# Recognition of a Pedobacter Rho-GAP domain-containing protein by a minibinder

The target was a Rho-GAP domain-containing protein from Pedobacter, possibly represented by just one domain. Its binding site was extended and almost entirely helical.

Target sequence: MSDKDLLVVISEMLRKQDQHSEILSNQTKILNHHSEILNMHTKNFEEMGSTLKSLLDISITQFEKQQIFNEQMLDKLDNLGKP

Starting minibinder, 94 residues: DPMIERVDGMTYEELKRLVDEEPGAALETAKAVVRQIIKYNRKIIDILKALKASSSPKEKKRLMKEYNEALAMLLKYIRKLRMLAEILEERINN

Modelled complex:
């Protein structure tokens, strides 16, 4: 096992996380904002609720894709430890 | 996870010393940190699904707090992984 091989795997994971990072930050801001608005304005709740569900679906899909990649990277790290 | 208990809270210099002094510590740290990233990514998925299913504004407020806390933990371990990468880059280049 070499530091170079380990760095390649870690760098791949970090590159994917960086790609996701700006989207994640924006989605979090929008989710927090919608949660506050729903708390304040109940009479238009149905339309805002549908938008929130769509945003949650997108966010869930993105985190699920990232989880699959994370698990693949852990497998690569486990294989680096094998003789 | 024993390795997480050891490295949690370590500065760059402390982690560098560990990696320099213990054979295999870099790999074991990477594996332990990635397991934490997997854990908190999973927790976020579960919270978002609960948010989608919830009809209670009070429950949604609680779940958003939990989401933000889990996200902070996820980002913490991503930073730790980046710190390890920086240490390895330094060793390769020197």
């Amino acid at each position: 096992m070499s530091d170079k091989d380990l760095l390649v795997v870690i760098s791949e994971m970090l590159r994917k996380q960086d790609q996701h990072s700006e989207i994640l930050s924006n989605q979090t801001k929008i989710l927090n904002h919608h949660s506050e608005i729903l708390n304040m304005h109940t009479k238009n709740f149905e339309e805002m609720g549908s938008t929130l569900k769509s945003l949650l679906d997108i966010s869930i899909t993105q985190f699920e894709k990232q989880q699959i990649f994370n698990e693949q990277m852990l497998d690569k790290l486990d294989n680096l430890g094998k003789p | 996870d024993p390795m997480i208990e050891r490295v949690d809270g370590m500065t760059y210099e402390e982690l560098k010393r560990l990696v320099d002094e213990e054979p295999g510590a870099a790999l074991e740290t990477a594996k332990a940190v990635v397991r934490q990233i997997i854990k908190y990514n999973r927790k976020i998925i579960d919270i978002l699904k609960a948010l989608k299913a919830s009809s209670s504004p009070k429950e949604k407020k609680r779940l958003m707090k939990e989401y933000n806390e889990a996200l902070a933990m996820l980002l913490k371990y991503i930073r730790k992984l980046r710190m390890l990468a920086e240490i390895l880059e330094e060793r390769i280049n020197n």

Binder helix 3 lay mainly along target residues L56 to L80, pairing hydrophobic contacts with salt bridges to D57, E64 and D78. Binder helix 4 followed the target's N-terminal stretch, from D3 to about N32.

Each mutant was made from, and compared with, the best design so far, called the incumbent. All structures and binding effects were computed, and none was tested by experiment.

## I78→R

Benchmarked against the starting design, the I78→R mutant ranked about equally for predicted binding. On binder helix 4, arginine kept the isoleucine's contact with target Q17 and added a hydrogen bond to H20. Binder A30 and I37, however, lost touch with target I10 and M13, respectively, which may have offset the new bond. The substitution was not kept.

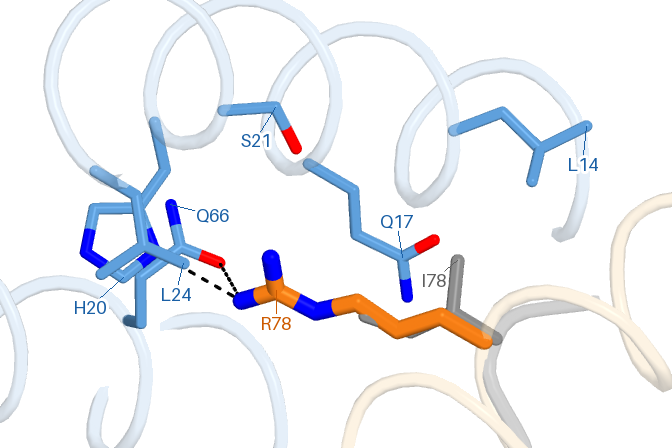
Binder I78→R, with the old side chain in gray, the new one in orange, and target residues including Q17, H20 and Q66 in blue. Dashes in these pictures mark polar contacts in a single prediction; the discussion ignores those that don't recur across predictions.

## N41→L + I45→R + K49→L

When N41→L + I45→R + K49→L was put into the binder, predicted affinity fell. On helix 3, N41 had hydrogen-bonded to target Q67 and the backbone of F63, I45 had rested against target F63 and E64, and K49 had touched target I60 while forming a salt bridge with E64.

The mutant could not be placed reliably on the target, so its contacts were unknown. Leucine side chains can supply neither hydrogen bonds nor salt bridges, a plausible cause of the decline, but no single substitution could be blamed. The starting design remained the incumbent.

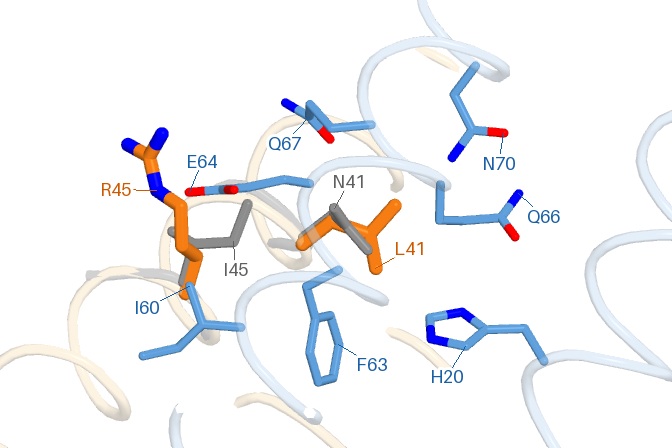
Binder N41→L and I45→R, with target residues including I60, F63, E64 and Q67.

## I44→M

Relative to the incumbent, I44→M seemed to leave modeled complex formation unaffected. Both side chains reached from helix 3 to target F63, suggesting that either a branched or a flexible hydrophobic group suited this aromatic neighbor. New contacts from binder K60 to target L38 and binder Y67 to target L31 brought no evident benefit, and isoleucine stayed.

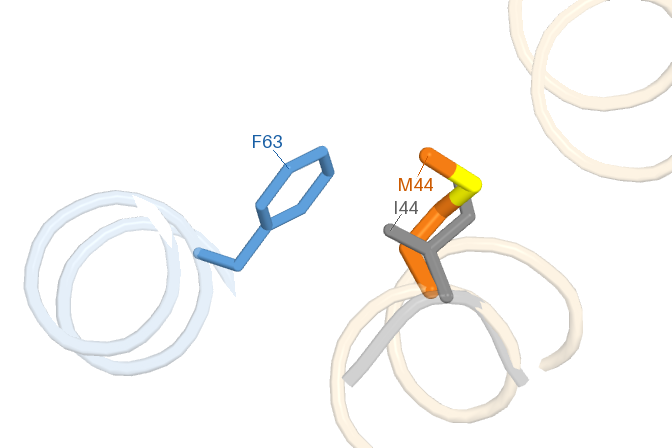
Binder I44→M beside target F63.

## P57→D

With P57→D in place, binding was expected to increase relative to the incumbent. The proline, near the start of helix 4, had only grazed target N39, and the aspartate made similarly faint contact with target L38 and T42. The gains appeared elsewhere: binder L27 met target M1, binder Y67 met target L31, and binder R42 formed a salt bridge with target E71.

Aspartate is often favorable at a helix N-terminus and may have adjusted how the binder sat, although its own contacts did not explain the result. This mutant became the incumbent.

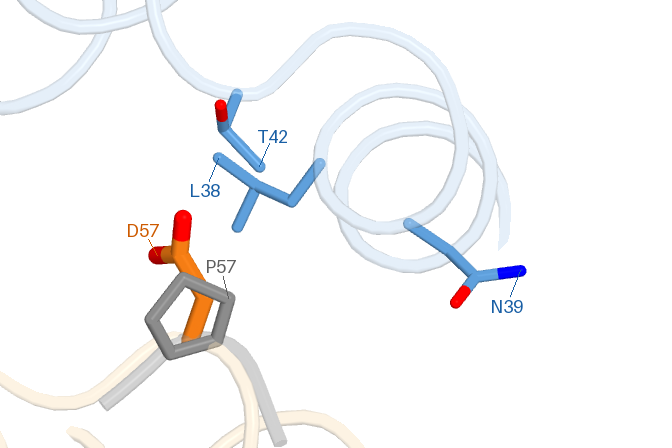
Binder P57→D, with target L38, N39 and T42.

## I78→R in the D57 background

On its return, I78→R left predicted affinity about where the incumbent had it. Arginine again lay against target Q17 and hydrogen-bonded to H20, and binder L71 now reached target L24. As before, binder A30 and I37 parted from target I10 and M13, consistent with an even exchange. The substitution was set aside.

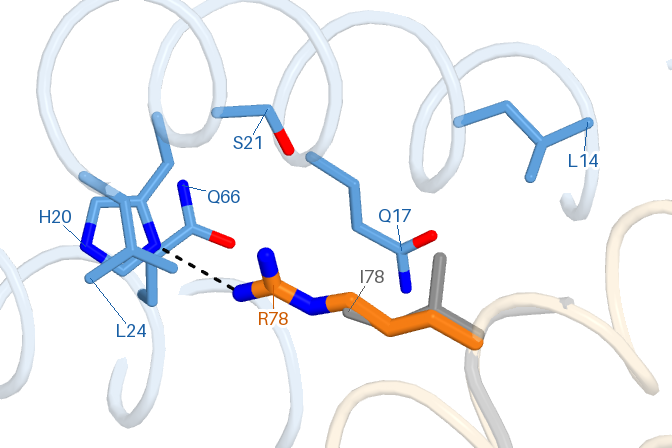
Binder I78→R, with target residues including Q17, H20 and L24.

## A30→V

If the binder took on A30→V, its engagement with the target was predicted to be preserved. The larger side chain on helix 3 retained target I10 and L77 and extended to L6. Meanwhile, binder I37 lost target M13 and binder L84 lost target I10, so the added bulk appeared mainly to redistribute hydrophobic packing. Alanine was retained.

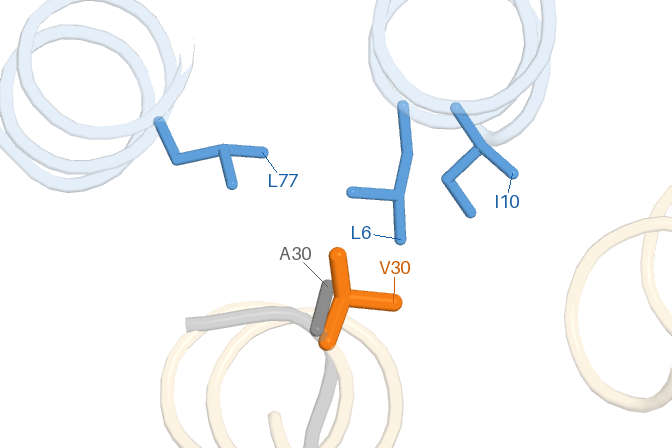
Binder A30→V among target L6, I10 and L77.

## I78→W

Set against the incumbent, the I78→W mutant ranked about level for computed binding. The broad indole ring covered target M13 and L14 as well as the original partner, Q17. Binder I37 and L81 gave up their contacts with that same methionine and leucine, suggesting that tryptophan took over surface already in use. It was not carried forward.

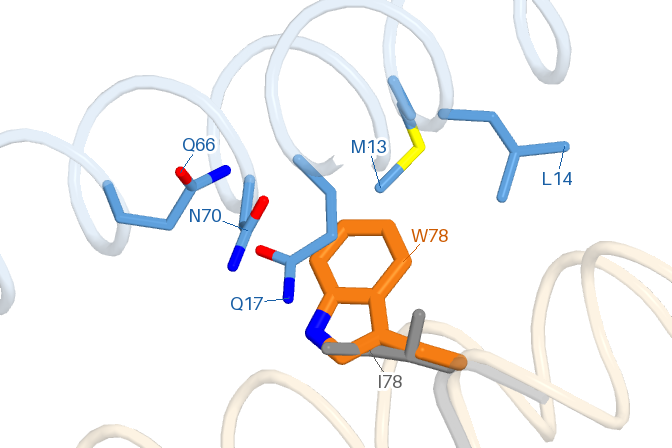
Binder I78→W, with target residues including M13, L14 and Q17.

## I92→A

When I92→A was introduced, predicted affinity held. Near the end of helix 4, isoleucine had leaned on target D3, K4 and L7, whereas alanine made no persistent contact. Packing between these chain ends therefore seemed to contribute little. The incumbent was unchanged.

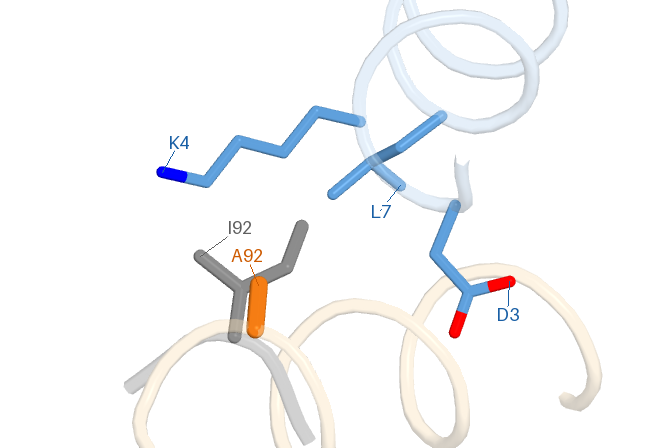
Binder I92→A, with target D3, K4 and L7.

## K49→R

Compared with the incumbent, K49→R appeared neither to favor nor to disfavor the modeled complex. Arginine preserved the salt bridge from helix 3 to target E64 but lacked the lysine's contact with target I60. The conserved positive charge may have been sufficient here. Lysine stayed in the design.

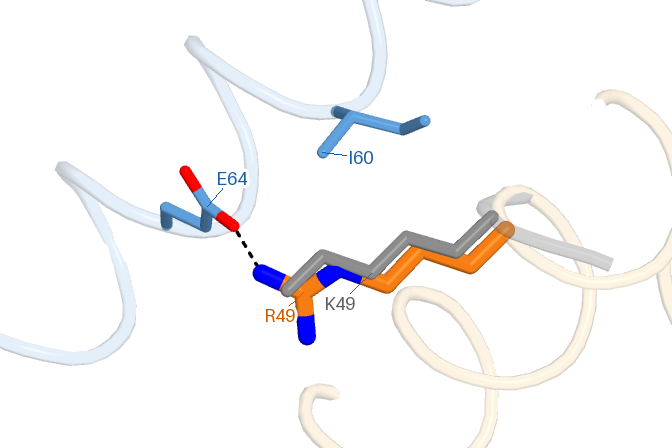
Binder K49→R, with target I60 and E64.

## A30→V + S55→T + A85→G

Once A30→V + S55→T + A85→G was made, binding was expected to stay level with the incumbent. Valine again added target L6 to its neighbors. Neither serine nor threonine at loop position 55 engaged the target steadily, and glycine on helix 4 merely brushed target L7 and I10, much as alanine had.

Binder I37, M64 and Y67 lost contact with target M13, S35 and L31, respectively. Small gains and losses may have canceled, and the combination was dropped.

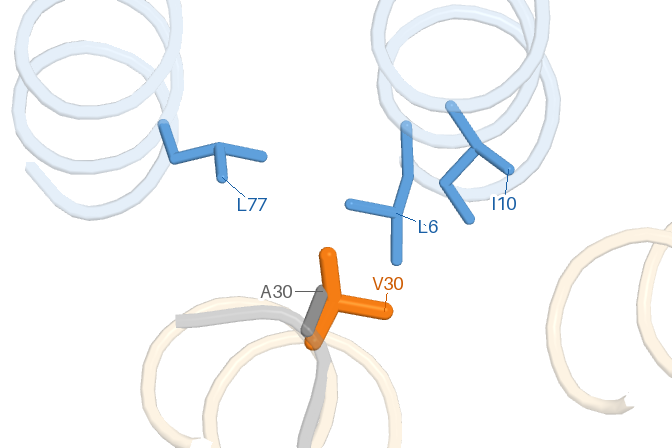
The binder's A30→V substitution, with target L6, I10 and L77.

## L88→V

The L88→V mutant retained roughly the incumbent's predicted affinity. Leucine on helix 4 had spanned target D3, L6 and L7, while the shorter valine reached only D3. Elsewhere, binder K60 gained target L38 and binder Y67 lost target L31. As at position 92, this end of the helix seemed tolerant of trimming, but the substitution was not adopted.

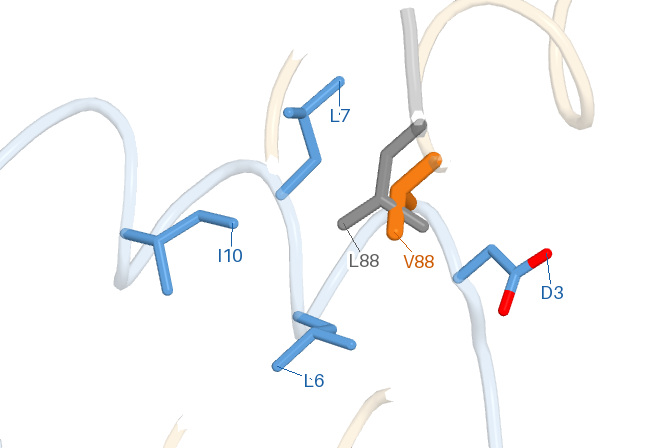
Binder L88→V, with target D3, L6, L7 and I10.

## A26→Y + K31→H + I92→V

If the binder acquired A26→Y + K31→H + I92→V, its engagement was predicted to be impaired. On helix 3, tyrosine settled against target L6 and I10, where alanine had scarcely reached L6. Histidine kept target L74, lost L77, and replaced the lysine's salt bridge to D78 with a hydrogen bond. Valine on helix 4 retained the isoleucine's partners.

Binder A30 also lost target I10 and L77, and binder Y67 lost target L31. Crowding by tyrosine or removal of the long, charged lysine could have been responsible, but neither was tried alone. The incumbent stood.

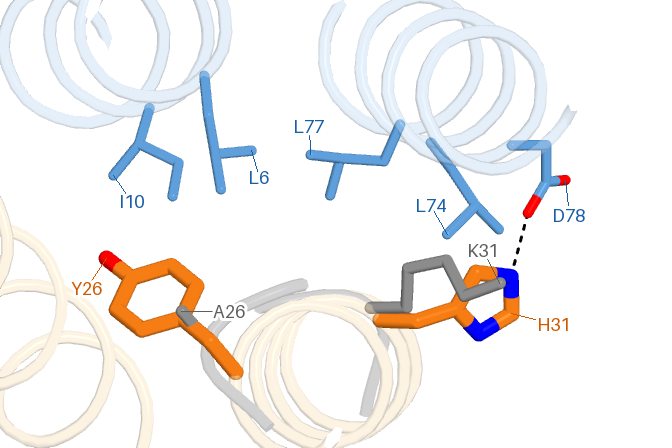
Binder K31→H and A26→Y, with target L6, I10, L74, L77 and D78.

## A85→D

Benchmarked against the incumbent, the A85→D mutant ranked about equally for predicted binding. Aspartate on helix 4 made firmer contact than alanine with target L7, I10 and L14 and hydrogen-bonded to S11, while binder L27 gained target L6. The cost of placing a carboxylate among hydrophobic side chains may have consumed these gains. The substitution was not kept.

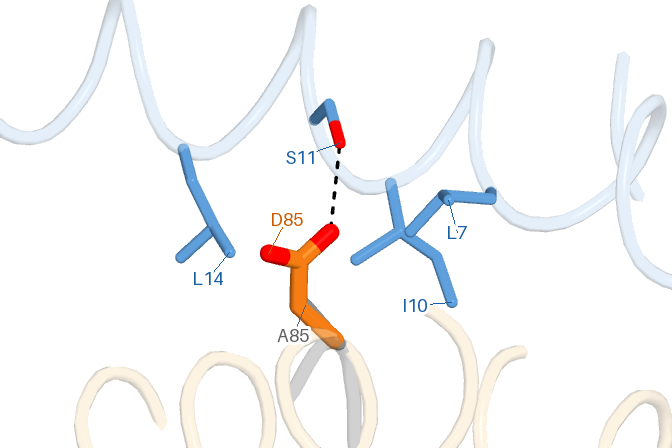
Binder A85→D, with target L7, I10, S11 and L14.

## I92→V

When I92→V alone was put into the binder, computed affinity held. Valine still met target D3 and K4 but fell short of L7, and binder L27 and Y67 lost target M1 and L31. The result agreed with the tolerance for alanine here and suggested that valine by itself had not caused the decline of A26→Y + K31→H + I92→V. Isoleucine remained.

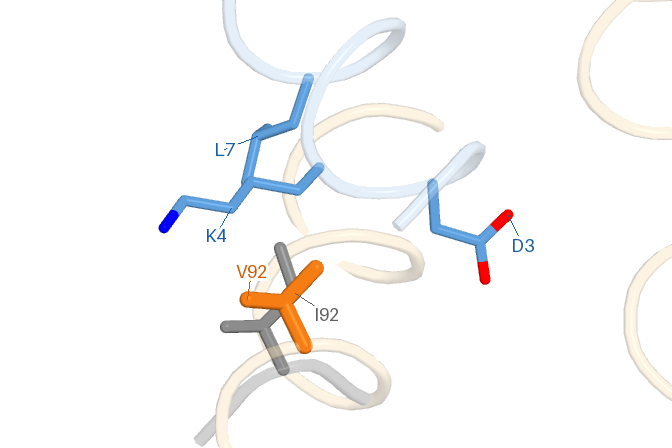
Binder I92→V, with target D3, K4 and L7.

## N68→R + I78→R + A85→G

Relative to the incumbent, N68→R + I78→R + A85→G seemed to favor modeled complex formation. All three lay on helix 4. R68 preserved the asparagine's hydrogen bond to target N32, R78 kept target Q17 and added a bond to H20, and G85 only skimmed the target. Binder K60 gained target L38, binder L71 shifted from target T28 to L24, and binder A30 and I37 again lost target I10 and M13.

I78→R had been neutral alone, and A85→G had belonged to a neutral combination. The benefit might therefore have come from R68 or from the substitutions acting together, which the contacts could not settle. All three entered the new incumbent.

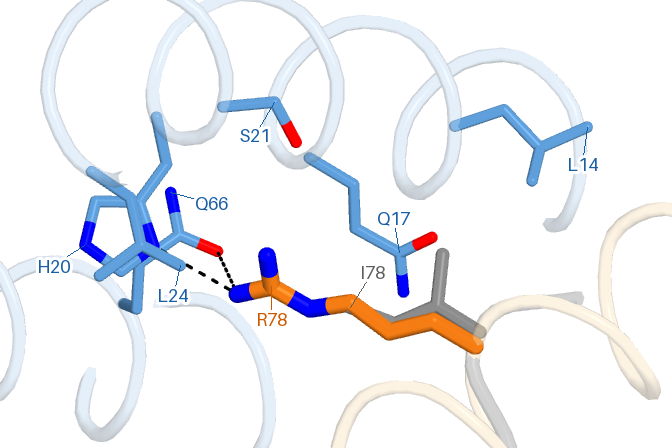
The binder's I78→R substitution, with target residues including Q17, H20, L24 and Q66.

## K60→A

With K60→A added, binding was expected to increase over the incumbent. Lysine, early in helix 4, had lain against target L38, which alanine hardly reached, while binder L48 gained contact with target L56. Removing a long, charged side chain may have let this region settle more comfortably against hydrophobic target surface. The mutant became the incumbent.

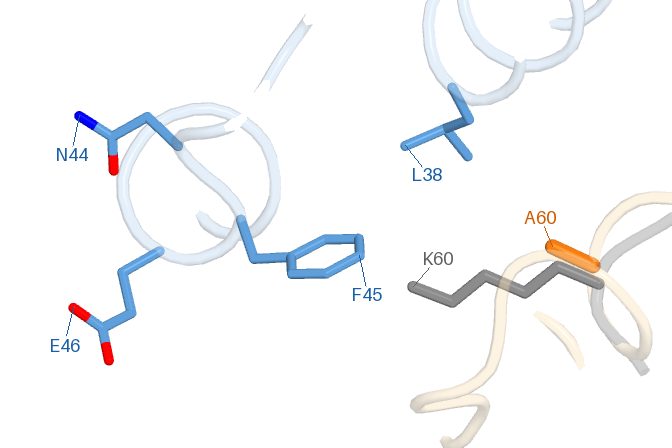
Binder K60→A, with target L38, N44, F45 and E46.

## M64→F

For M64→F, predicted affinity improved greatly over the incumbent. Methionine on helix 4 had touched target L31, N32 and S35. Phenylalanine kept L31 and S35, left N32, and reached target H34, L38 and F45. Around it, binder L51 also met target F45, while binder D57 contacted target N44 and hydrogen-bonded to the F45 backbone.

The rigid aromatic ring appeared to organize a hydrophobic cluster involving both binder helices, outweighing the lost hydrogen bond between binder R68 and target N32. The substitution was kept.

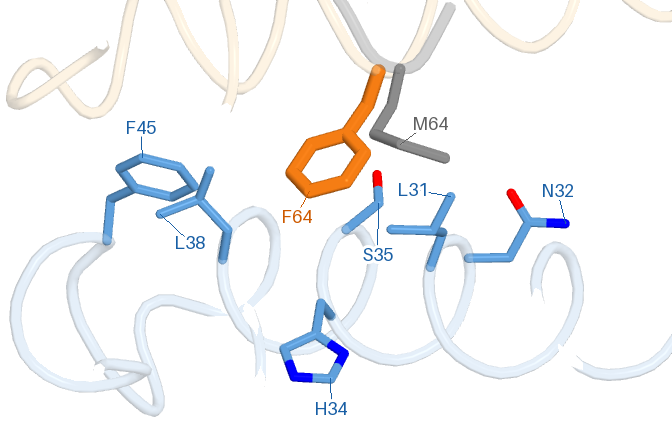
Binder M64→F, with target L31, N32, H34, S35, L38 and F45.

## P57→D + K60→A + M64→F + N68→R + I78→R + A85→G

The best design overall carried these six substitutions. It ranked far above the start for predicted binding, and its interface was modeled with confidence.

Final sequence: DPMIERVDGMTYEELKRLVDEEPGAALETAKAVVRQIIKYNRKIIDILKALKASSSDKEAKRLFKEYREALAMLLKYRRKLRMLGEILEERINN

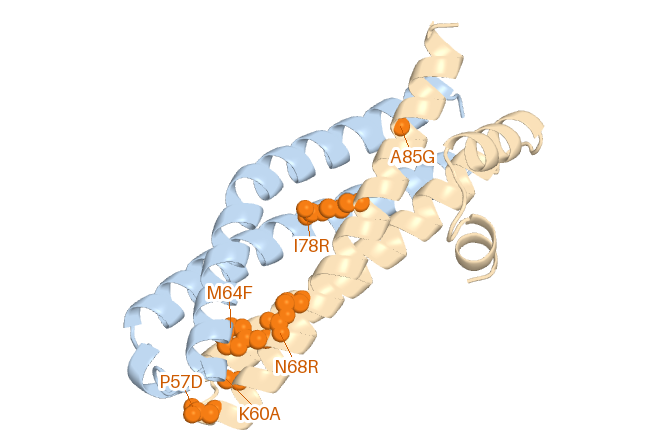
The final complex, with the target in pale blue, the binder in pale orange, and side chains that differ from the start as orange spheres.

## What the target preferred

On binder helix 3, the predictions favored retaining a hydrophobic face of L27, V34, I38, I45, L48 and L51, bordered by positive side chains at 31, 42, 49 and 52 opposite target D78, E71, E64 and D57. Binder N41 supplied hydrogen bonds within that face.

On helix 4, the strongest preference was for phenylalanine at 64, facing target L31, L38 and F45, with a small residue at 60 and aspartate at 57. Arginines at 68 and 78 and glycine at 85 were favored as a set. In the final model, binder R68 hydrogen-bonded to target S35 and binder R78 to target H20 and Q66, while binder L81 covered target I10, M13 and L14.

Extra hydrophobic bulk at binder positions 30 and 78 brought no predicted gain, and positions 88 and 92 tolerated smaller side chains. The changes to avoid were the combinations that disturbed the salt bridges and hydrogen bonds of helix 3 while adding bulk at 26 or charge at 45.